User: A phenylalanine on one strand of my target, an outer membrane protein from an unclassified Dhillonvirus, lies against two helices of a 67-residue minibinder.

Target sequence: MSNYGYAIYDEHGRDVTGLLTPVFFLDKFTQPSGSKTYHNRPPGKSLKAGYVGTHTWNGTSWGAPSISVSDNTVSWSGFNAGESRFIYTYWG

Starting binder: SPEVEDLFDEMMDAQRNPTKEKIRSVKRFGEELKERARKEGDYSDLEMVNQILAMFRAMEPELEALQ

Here is the predicted structure of the unmutated complex.
Amino acid sequence: MSNYGYAIYDEHGRDVTGLLTPVFFLDKFTQPSGSKTYHNRPPGKSLKAGYVGTHTWNGTSWGAPSISVSDNTVSWSGFNAGESRFIYTYWG
Amino acid sequence: SPEVEDLFDEMMDAQRNPTKEKIRSVKRFGEELKERARKEGDYSDLEMVNQILAMFRAMEPELEALQ
């Protein structure tokens, strides 16, 4: 098993983390849940999302935050109110 | 922590003003936060800073090309 969550792979299974095409970061959201619809998507790009945070804080286990991207809308939930984690969006 | 959020905001600002000074400043800020988190045993912040710096490292060649 490769480094899931730590590396980006292309459709051929190559690790391209260091070759990531420059992205245009759109927003950072710190609230526990929410959604946003974007407009004016550049040709050839798709709305994408990720999060900054850890799954190993203080020994309490929980699942990864739920992040869903459909078309140009991102939705998220499952962030703990007391933890400093956030999601980010970008055209990629 | 609020400083980790500030680091991400500084990285996003570097997209809009990709000078060598700004790029260097973002990297310096990230290393300072990493060192502080390590000394304080704040493994949550340490992991988040490492994630942000990895993202910035991936952006860096294109930011330098924009100069």

How do they meet?

Model: That residue is the target's Phe25, surrounded by binder Phe8, Met11, Met12 and Gln15 from helix 1, and Met55 and Met59 from helix 3. Every structure and binding effect here is computed, not measured.

User: Each round mutates the running best binder. Does tryptophan in place of Gln15 make it stick better?

Model: No, predicted binding is worse. Gln15 touches target Phe24 and Phe25 and hydrogen-bonds to the Phe25 backbone. Tryptophan keeps only the Phe25 packing, and its bulk may explain why binder Met11, Met55 and Met59 leave that ring. New contacts elsewhere do not compensate.

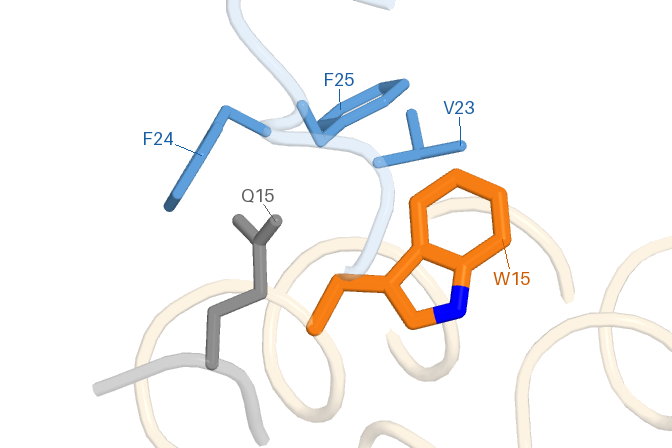
Tryptophan in place of Gln15 near target Phe24 and Phe25, with the old side chain gray, the new one orange and target residues blue. In every panel, a dashed line is a polar contact in that particular model; a bond that most other predictions lack is treated as absent in the text.

User: Does arginine in place of Lys39 gain or lose affinity?

Model: Neither; predicted affinity is about the same. Both positive side chains sit on helix 2 without steadily touching the target. Lysine stays.

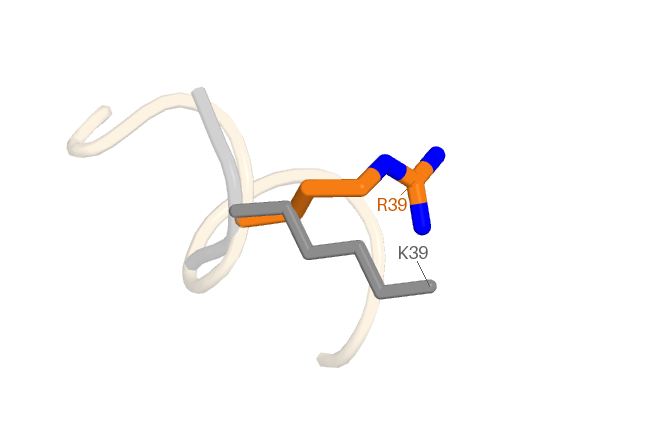
Arginine in place of Lys39, with no target residue close enough to draw.

User: Tyrosine in place of Asp9: good idea or bad?

Model: Bad; predicted binding drops. Asp9, on helix 1, forms a salt bridge with target Lys28. Tyrosine lacks the negative charge, which may be why the variant cannot be placed reliably.

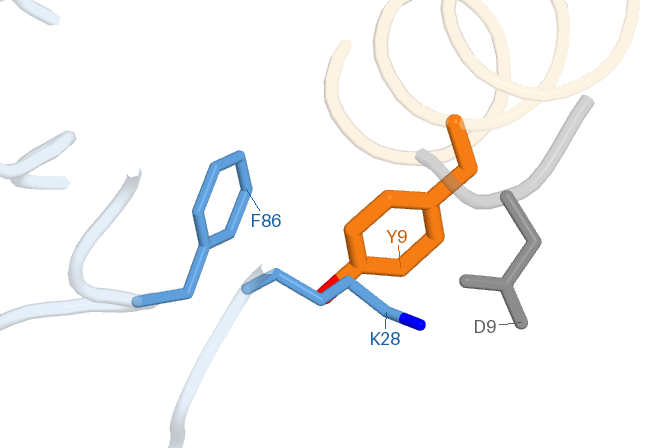
Tyrosine in place of Asp9, near target Lys28 and Phe86.

User: Characterise the effect of tyrosine in place of Glu62.

Model: Favourable: modelled binding improves. From helix 3, glutamate touches only target Pro22, while tyrosine also reaches Thr21. A flat ring probably covers this loop better than a charged chain, although binder Gln51 loses contact with target Val52. This becomes the running best.

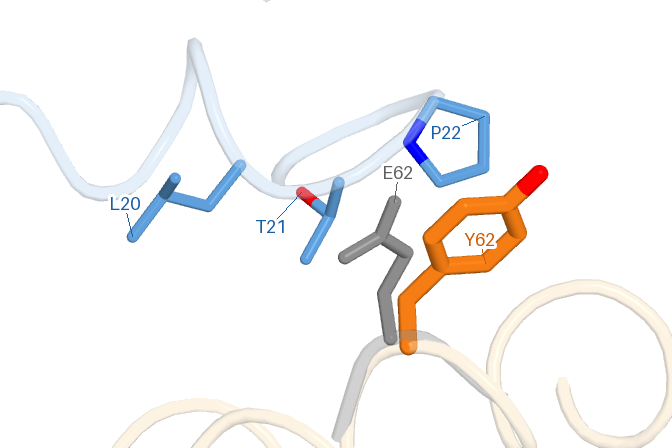
Tyrosine in place of Glu62 near target Thr21 and Pro22, with the old binder laid onto the new pose.

User: Does it stick better with methionine in place of Gln15, glutamate in place of Ser44, leucine in place of Gln51 and proline in place of Leu66?

Model: No, predicted binding is far worse, with no trustworthy pose. Methionine and leucine cannot make the glutamines' hydrogen bonds to the target backbone at Phe25 and Gly53. Proline may disturb the helix where Leu66 meets target Ile8 and Leu20, while Ser44 only grazes target Thr54. No single mutation can be blamed.

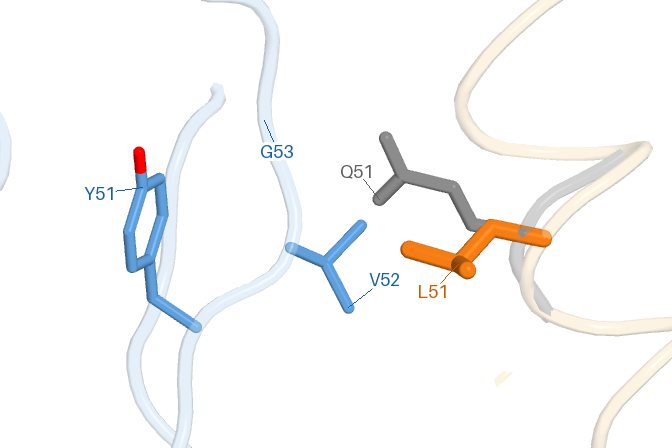
Leucine in place of Gln51, laid onto the earlier pose near target Val52 and Gly53.

User: Is affinity gained or lost with tyrosine in place of Phe8, tyrosine in place of Glu47, lysine in place of Met48 and phenylalanine in place of Tyr62?

Model: Predicted affinity falls sharply, and the placement is uncertain. Phe8 nestles among target Phe25, Lys28, Val52, Phe86 and Tyr88, while Met48 covers target Val52, Gly53 and Ser84. Burying a hydroxyl or a charge there could be costly, but Glu47's contact with target Thr54 and the Tyr62 ring change too.

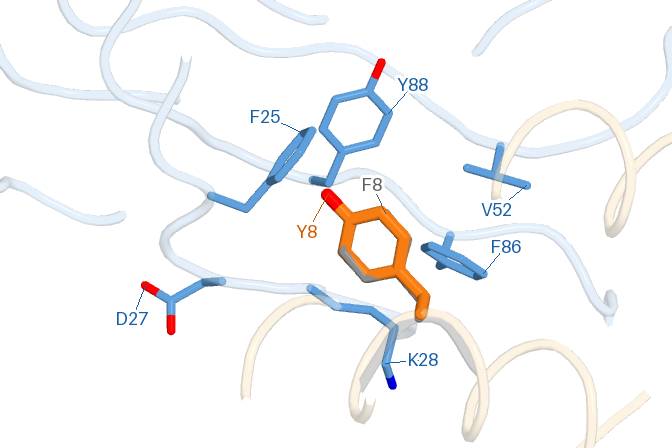
Tyrosine in place of Phe8, laid onto the earlier pose near target Phe25, Phe86 and Tyr88.

User: Is alanine in place of Val4 a good idea?

Model: Predicted binding holds about steady. Neither helix 1 side chain keeps a target contact. Binder Met48 picks up target Phe86 and Gln51 regains target Val52, but the running best stands.

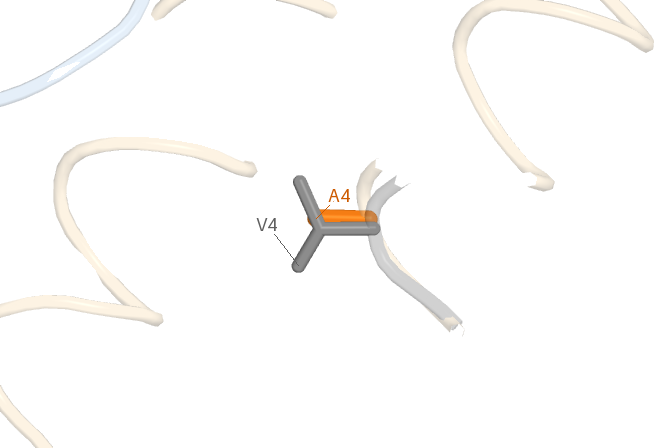
Alanine in place of Val4, with the old binder laid onto the new pose and no target residue close enough to draw.

User: How would you characterise lysine in place of Arg16?

Model: Unfavourable: predicted binding suffers. Arg16, on helix 1, rests against target Phe24; lysine loses that contact and the binder shifts. Both are positive, so arginine's longer reach and flat tip probably matter.

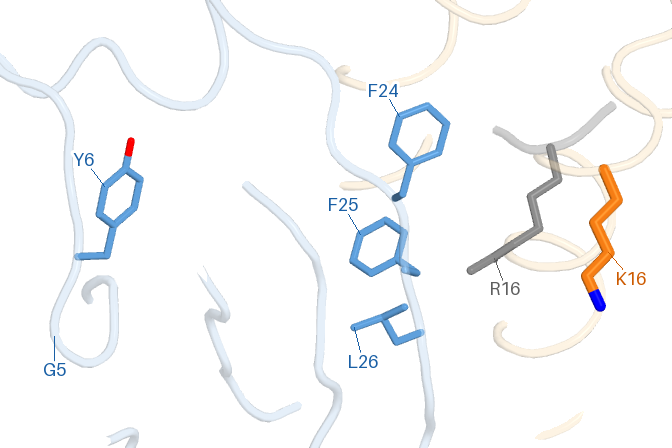
Lysine in place of Arg16, near target Tyr6 and Phe24.

User: Do arginine in place of Glu5, lysine in place of Met11 and methionine in place of Tyr62 improve binding?

Model: No, they make it much worse in the prediction, and no dependable pose emerges. Glu5 touches target Phe86 and Met11 touches target Phe25. Positive charges near target Lys28 or Phe25's hydrophobic surroundings may hurt, as may removing the ring from target Pro22.

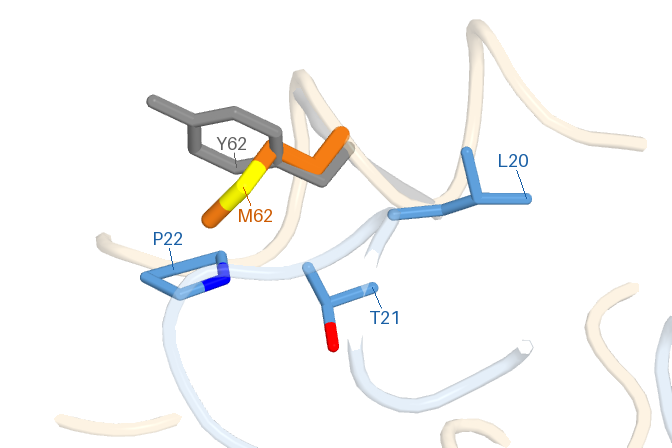
Methionine in place of Tyr62, laid onto the earlier pose near target Thr21 and Pro22.

User: Explain whether affinity rises or falls with isoleucine in place of Phe8, serine in place of Asp9 and alanine in place of Arg16.

Model: Computed affinity falls a long way, leaving the pose unresolved. Helix 1 gives up its central ring, its charge partner for target Lys28 and its long side chain against target Phe24. Any of these could contribute.

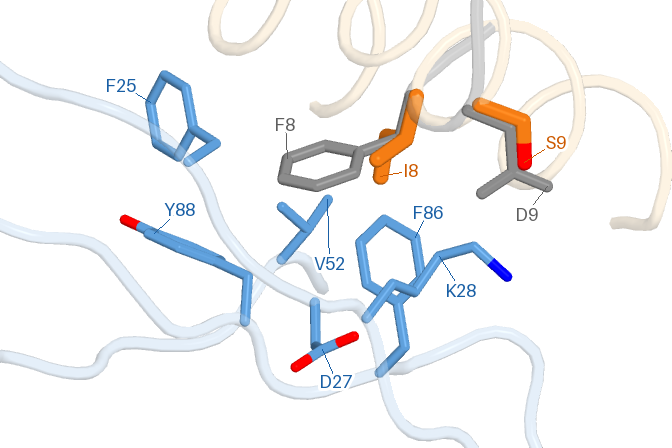
Isoleucine in place of Phe8 and serine in place of Asp9, laid onto the earlier pose near target Phe25, Lys28 and Phe86.

User: Aspartate in place of Gln15, arginine in place of Lys39 and serine in place of Glu47: good or bad?

Model: Bad; binding is expected to drop. Aspartate keeps the hydrogen bond and packing at target Phe25 but, like tryptophan, misses Phe24. Serine only brushes target Thr54, and the binder shifts, taking Phe8 off target Val52 while adding other contacts. Arg39 alone is neutral, so the two shortened side chains are likelier causes.

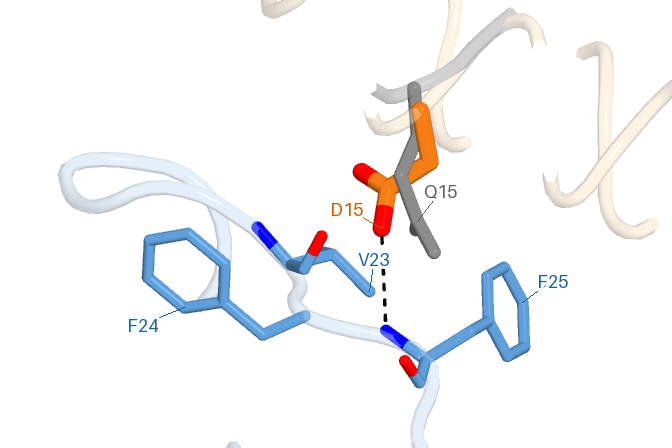
Aspartate in place of Gln15 near target Phe24 and Phe25, with the old binder laid onto the new pose.

User: Characterise tyrosine in place of Asp9, leucine in place of Arg16, methionine in place of Ser44 and methionine in place of Tyr62.

Model: Strongly unfavourable for predicted binding, without a credible pose. Tyr9, which removes the salt bridge to target Lys28, already hurts alone. Replacing the side chains against target Phe24 and Pro22 may add to that.

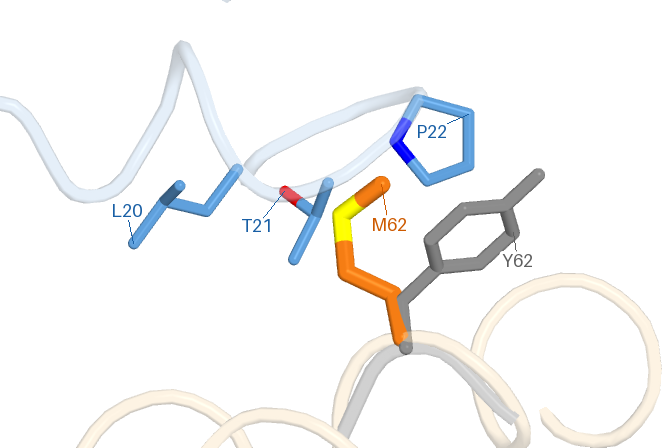
Methionine in place of Tyr62, laid onto the earlier pose near target Leu20, Thr21 and Pro22.

User: Does it hold on better with tryptophan in place of Asp9, glutamine in place of Arg16, asparagine in place of Gln51 and serine in place of Met55?

Model: No, modelled binding is far worse, and the pose is unreliable. The charge facing target Lys28 disappears. Shorter side chains may also fall short of target Phe24, the Gly53 backbone, and the Phe25 and Tyr88 rings that Met55 touches. Their separate effects are unknown.

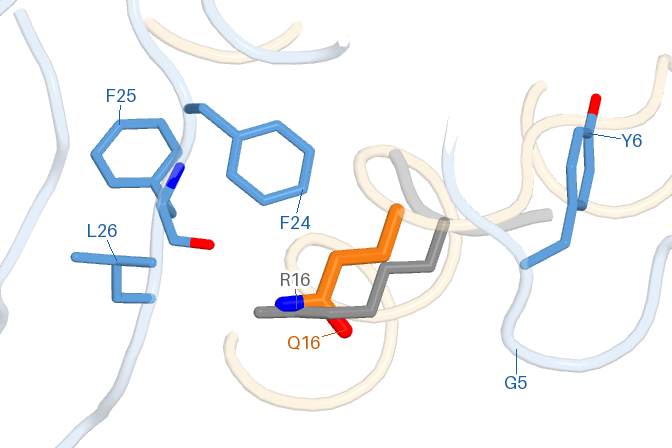
Glutamine in place of Arg16, laid onto the earlier pose near target Tyr6 and Phe24.

User: Does affinity go up or down with asparagine in place of Glu40, glycine in place of Glu47, phenylalanine in place of Met59 and glutamate in place of Tyr62?

Model: Far down, by prediction, with no clear placement. Glu62 undoes the earlier gain, glycine removes the side chain against target Thr54 and may loosen helix 3, and phenylalanine could crowd target Phe25. Glu40 has no steady contact to lose.

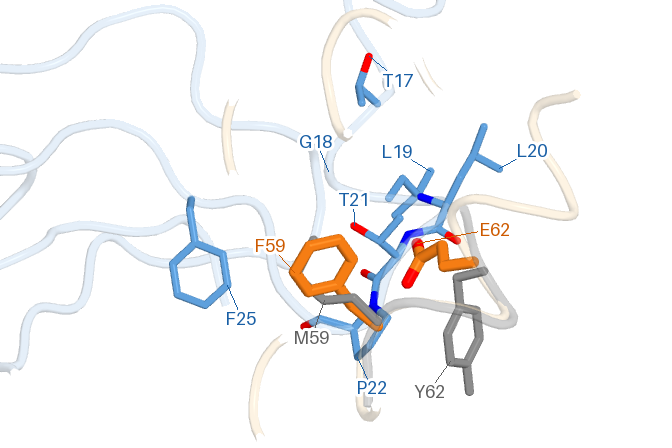
Phenylalanine in place of Met59 and glutamate in place of Tyr62, laid onto the earlier pose near target Thr21, Pro22 and Phe25.

User: Good idea or bad: serine in place of Met59?

Model: Bad; computed binding declines. Methionine reaches target Phe25, whereas small, polar serine only skims target Val23. The binder shifts and Tyr62 loses target Thr21, suggesting that position 59 needs hydrophobic bulk.

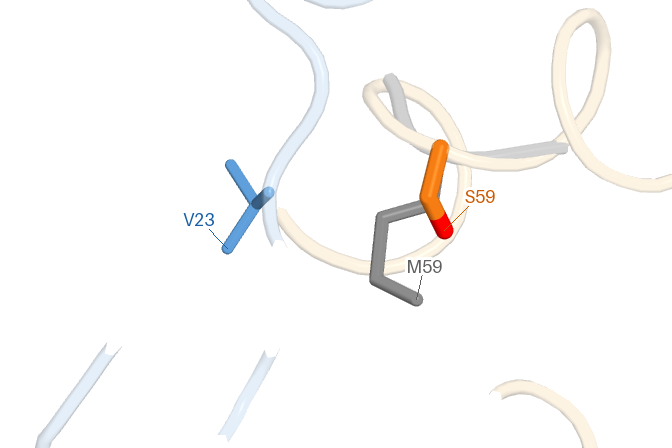
Serine in place of Met59 near target Val23, with the old binder laid onto the new pose.

User: What is the effect of leucine in place of Phe8, methionine in place of Pro18, valine in place of Ile52 and phenylalanine in place of Leu66?

Model: Very unfavourable: predicted binding suffers badly and the pose is in doubt. Losing Phe8's ring among the target's aromatics is a plausible cause. However, the side chains against target Val52, Ile8 and Leu20 also change, as does a loop proline with no steady contact.

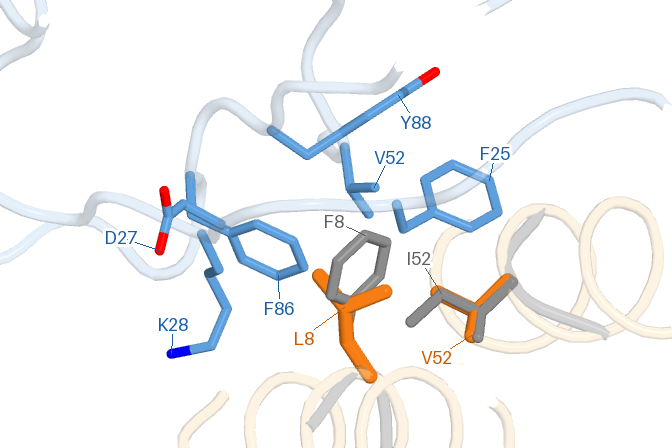
Leucine in place of Phe8 and valine in place of Ile52, laid onto the earlier pose near target Phe25, Val52 and Phe86.

User: Does it stick better with serine in place of Pro2, alanine in place of Val4, glutamine in place of Glu5 and isoleucine in place of Met59?

Model: Yes, predicted binding improves. Gln5 keeps target Phe86, adds Lys28 and Ser84, and hydrogen-bonds to the Ser84 backbone, while binder Ser1 loses its bond to that residue. Ile59 keeps target Phe25 and adds Thr21 and Val23. Binder Met12 gains target Leu26, though Phe8 leaves target Val52. Ser2 hardly touches the target and Ala4 has no steady contact, so Gln5 and Ile59 are plausible contributors, though neither is tested alone. All four enter the running best.

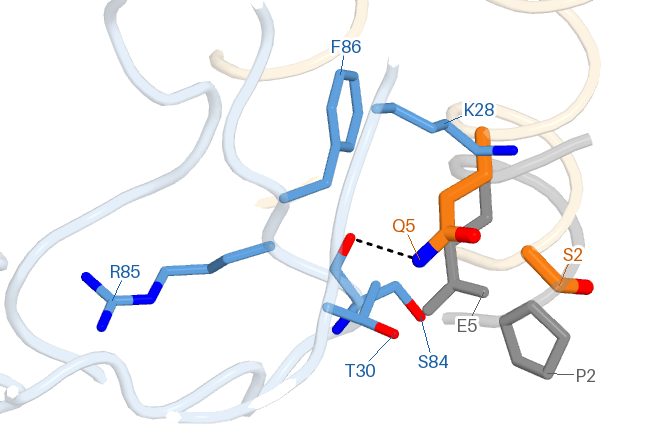
Glutamine in place of Glu5 and serine in place of Pro2, near target Lys28, Ser84 and Phe86.

User: Is affinity gained or lost with asparagine in place of Asp6, methionine in place of Asp45 and valine in place of Ile52?

Model: It is gained, in the prediction, and all three are kept. Positions 6 and 45 make no steady target contact before or after. Binder Val52 still meets target Val52 but loses Phe86, as does binder Met48. The contacts do not explain the improvement.

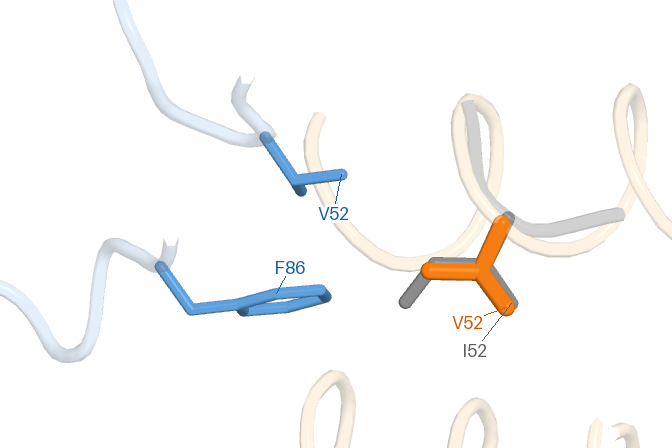
Valine in place of binder Ile52, near target Val52 and Phe86.

User: Which design is best overall?

Model: That one, carrying Ser2, Ala4, Gln5, Asn6, Met45, Val52, Ile59 and Tyr62. It is predicted to bind far better than the start, with a confidently modelled interface.

Final binder: SSEAQNLFDEMMDAQRNPTKEKIRSVKRFGEELKERARKEGDYSMLEMVNQVLAMFRAIEPYLEALQ

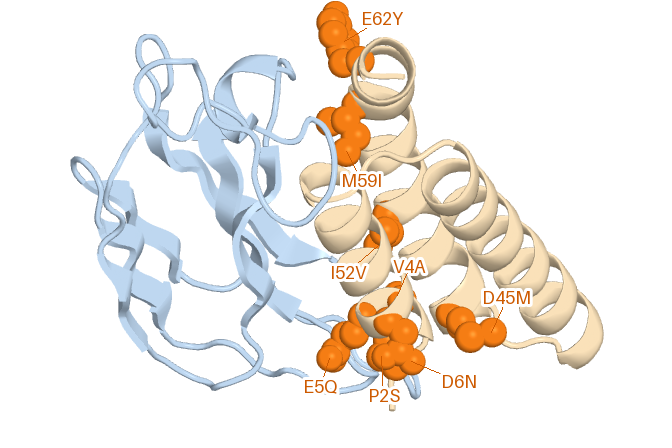
The final complex, with the target pale blue, the binder pale orange and the side chains that differ from the start as orange spheres.

User: So what does this target want?

Model: The predictions favour hydrophobic packing around target Phe25 from binder Phe8, Met11, Met12, Met55 and Ile59, with Met48 against target Val52 and a tyrosine at 62 over target Thr21 and Pro22. Around that core, they favour binder Asp9 paired with target Lys28, Arg16 against target Phe24, and glutamines at 5, 15 and 51 bonding to the target backbone at Ser84, Phe25 and Gly53.

They disfavour tyrosine at 9, tryptophan at 15, lysine at 16 and serine at 59. Replacing Phe8 or putting charge into the hydrophobic core also looks risky, though that evidence comes only from combined mutations.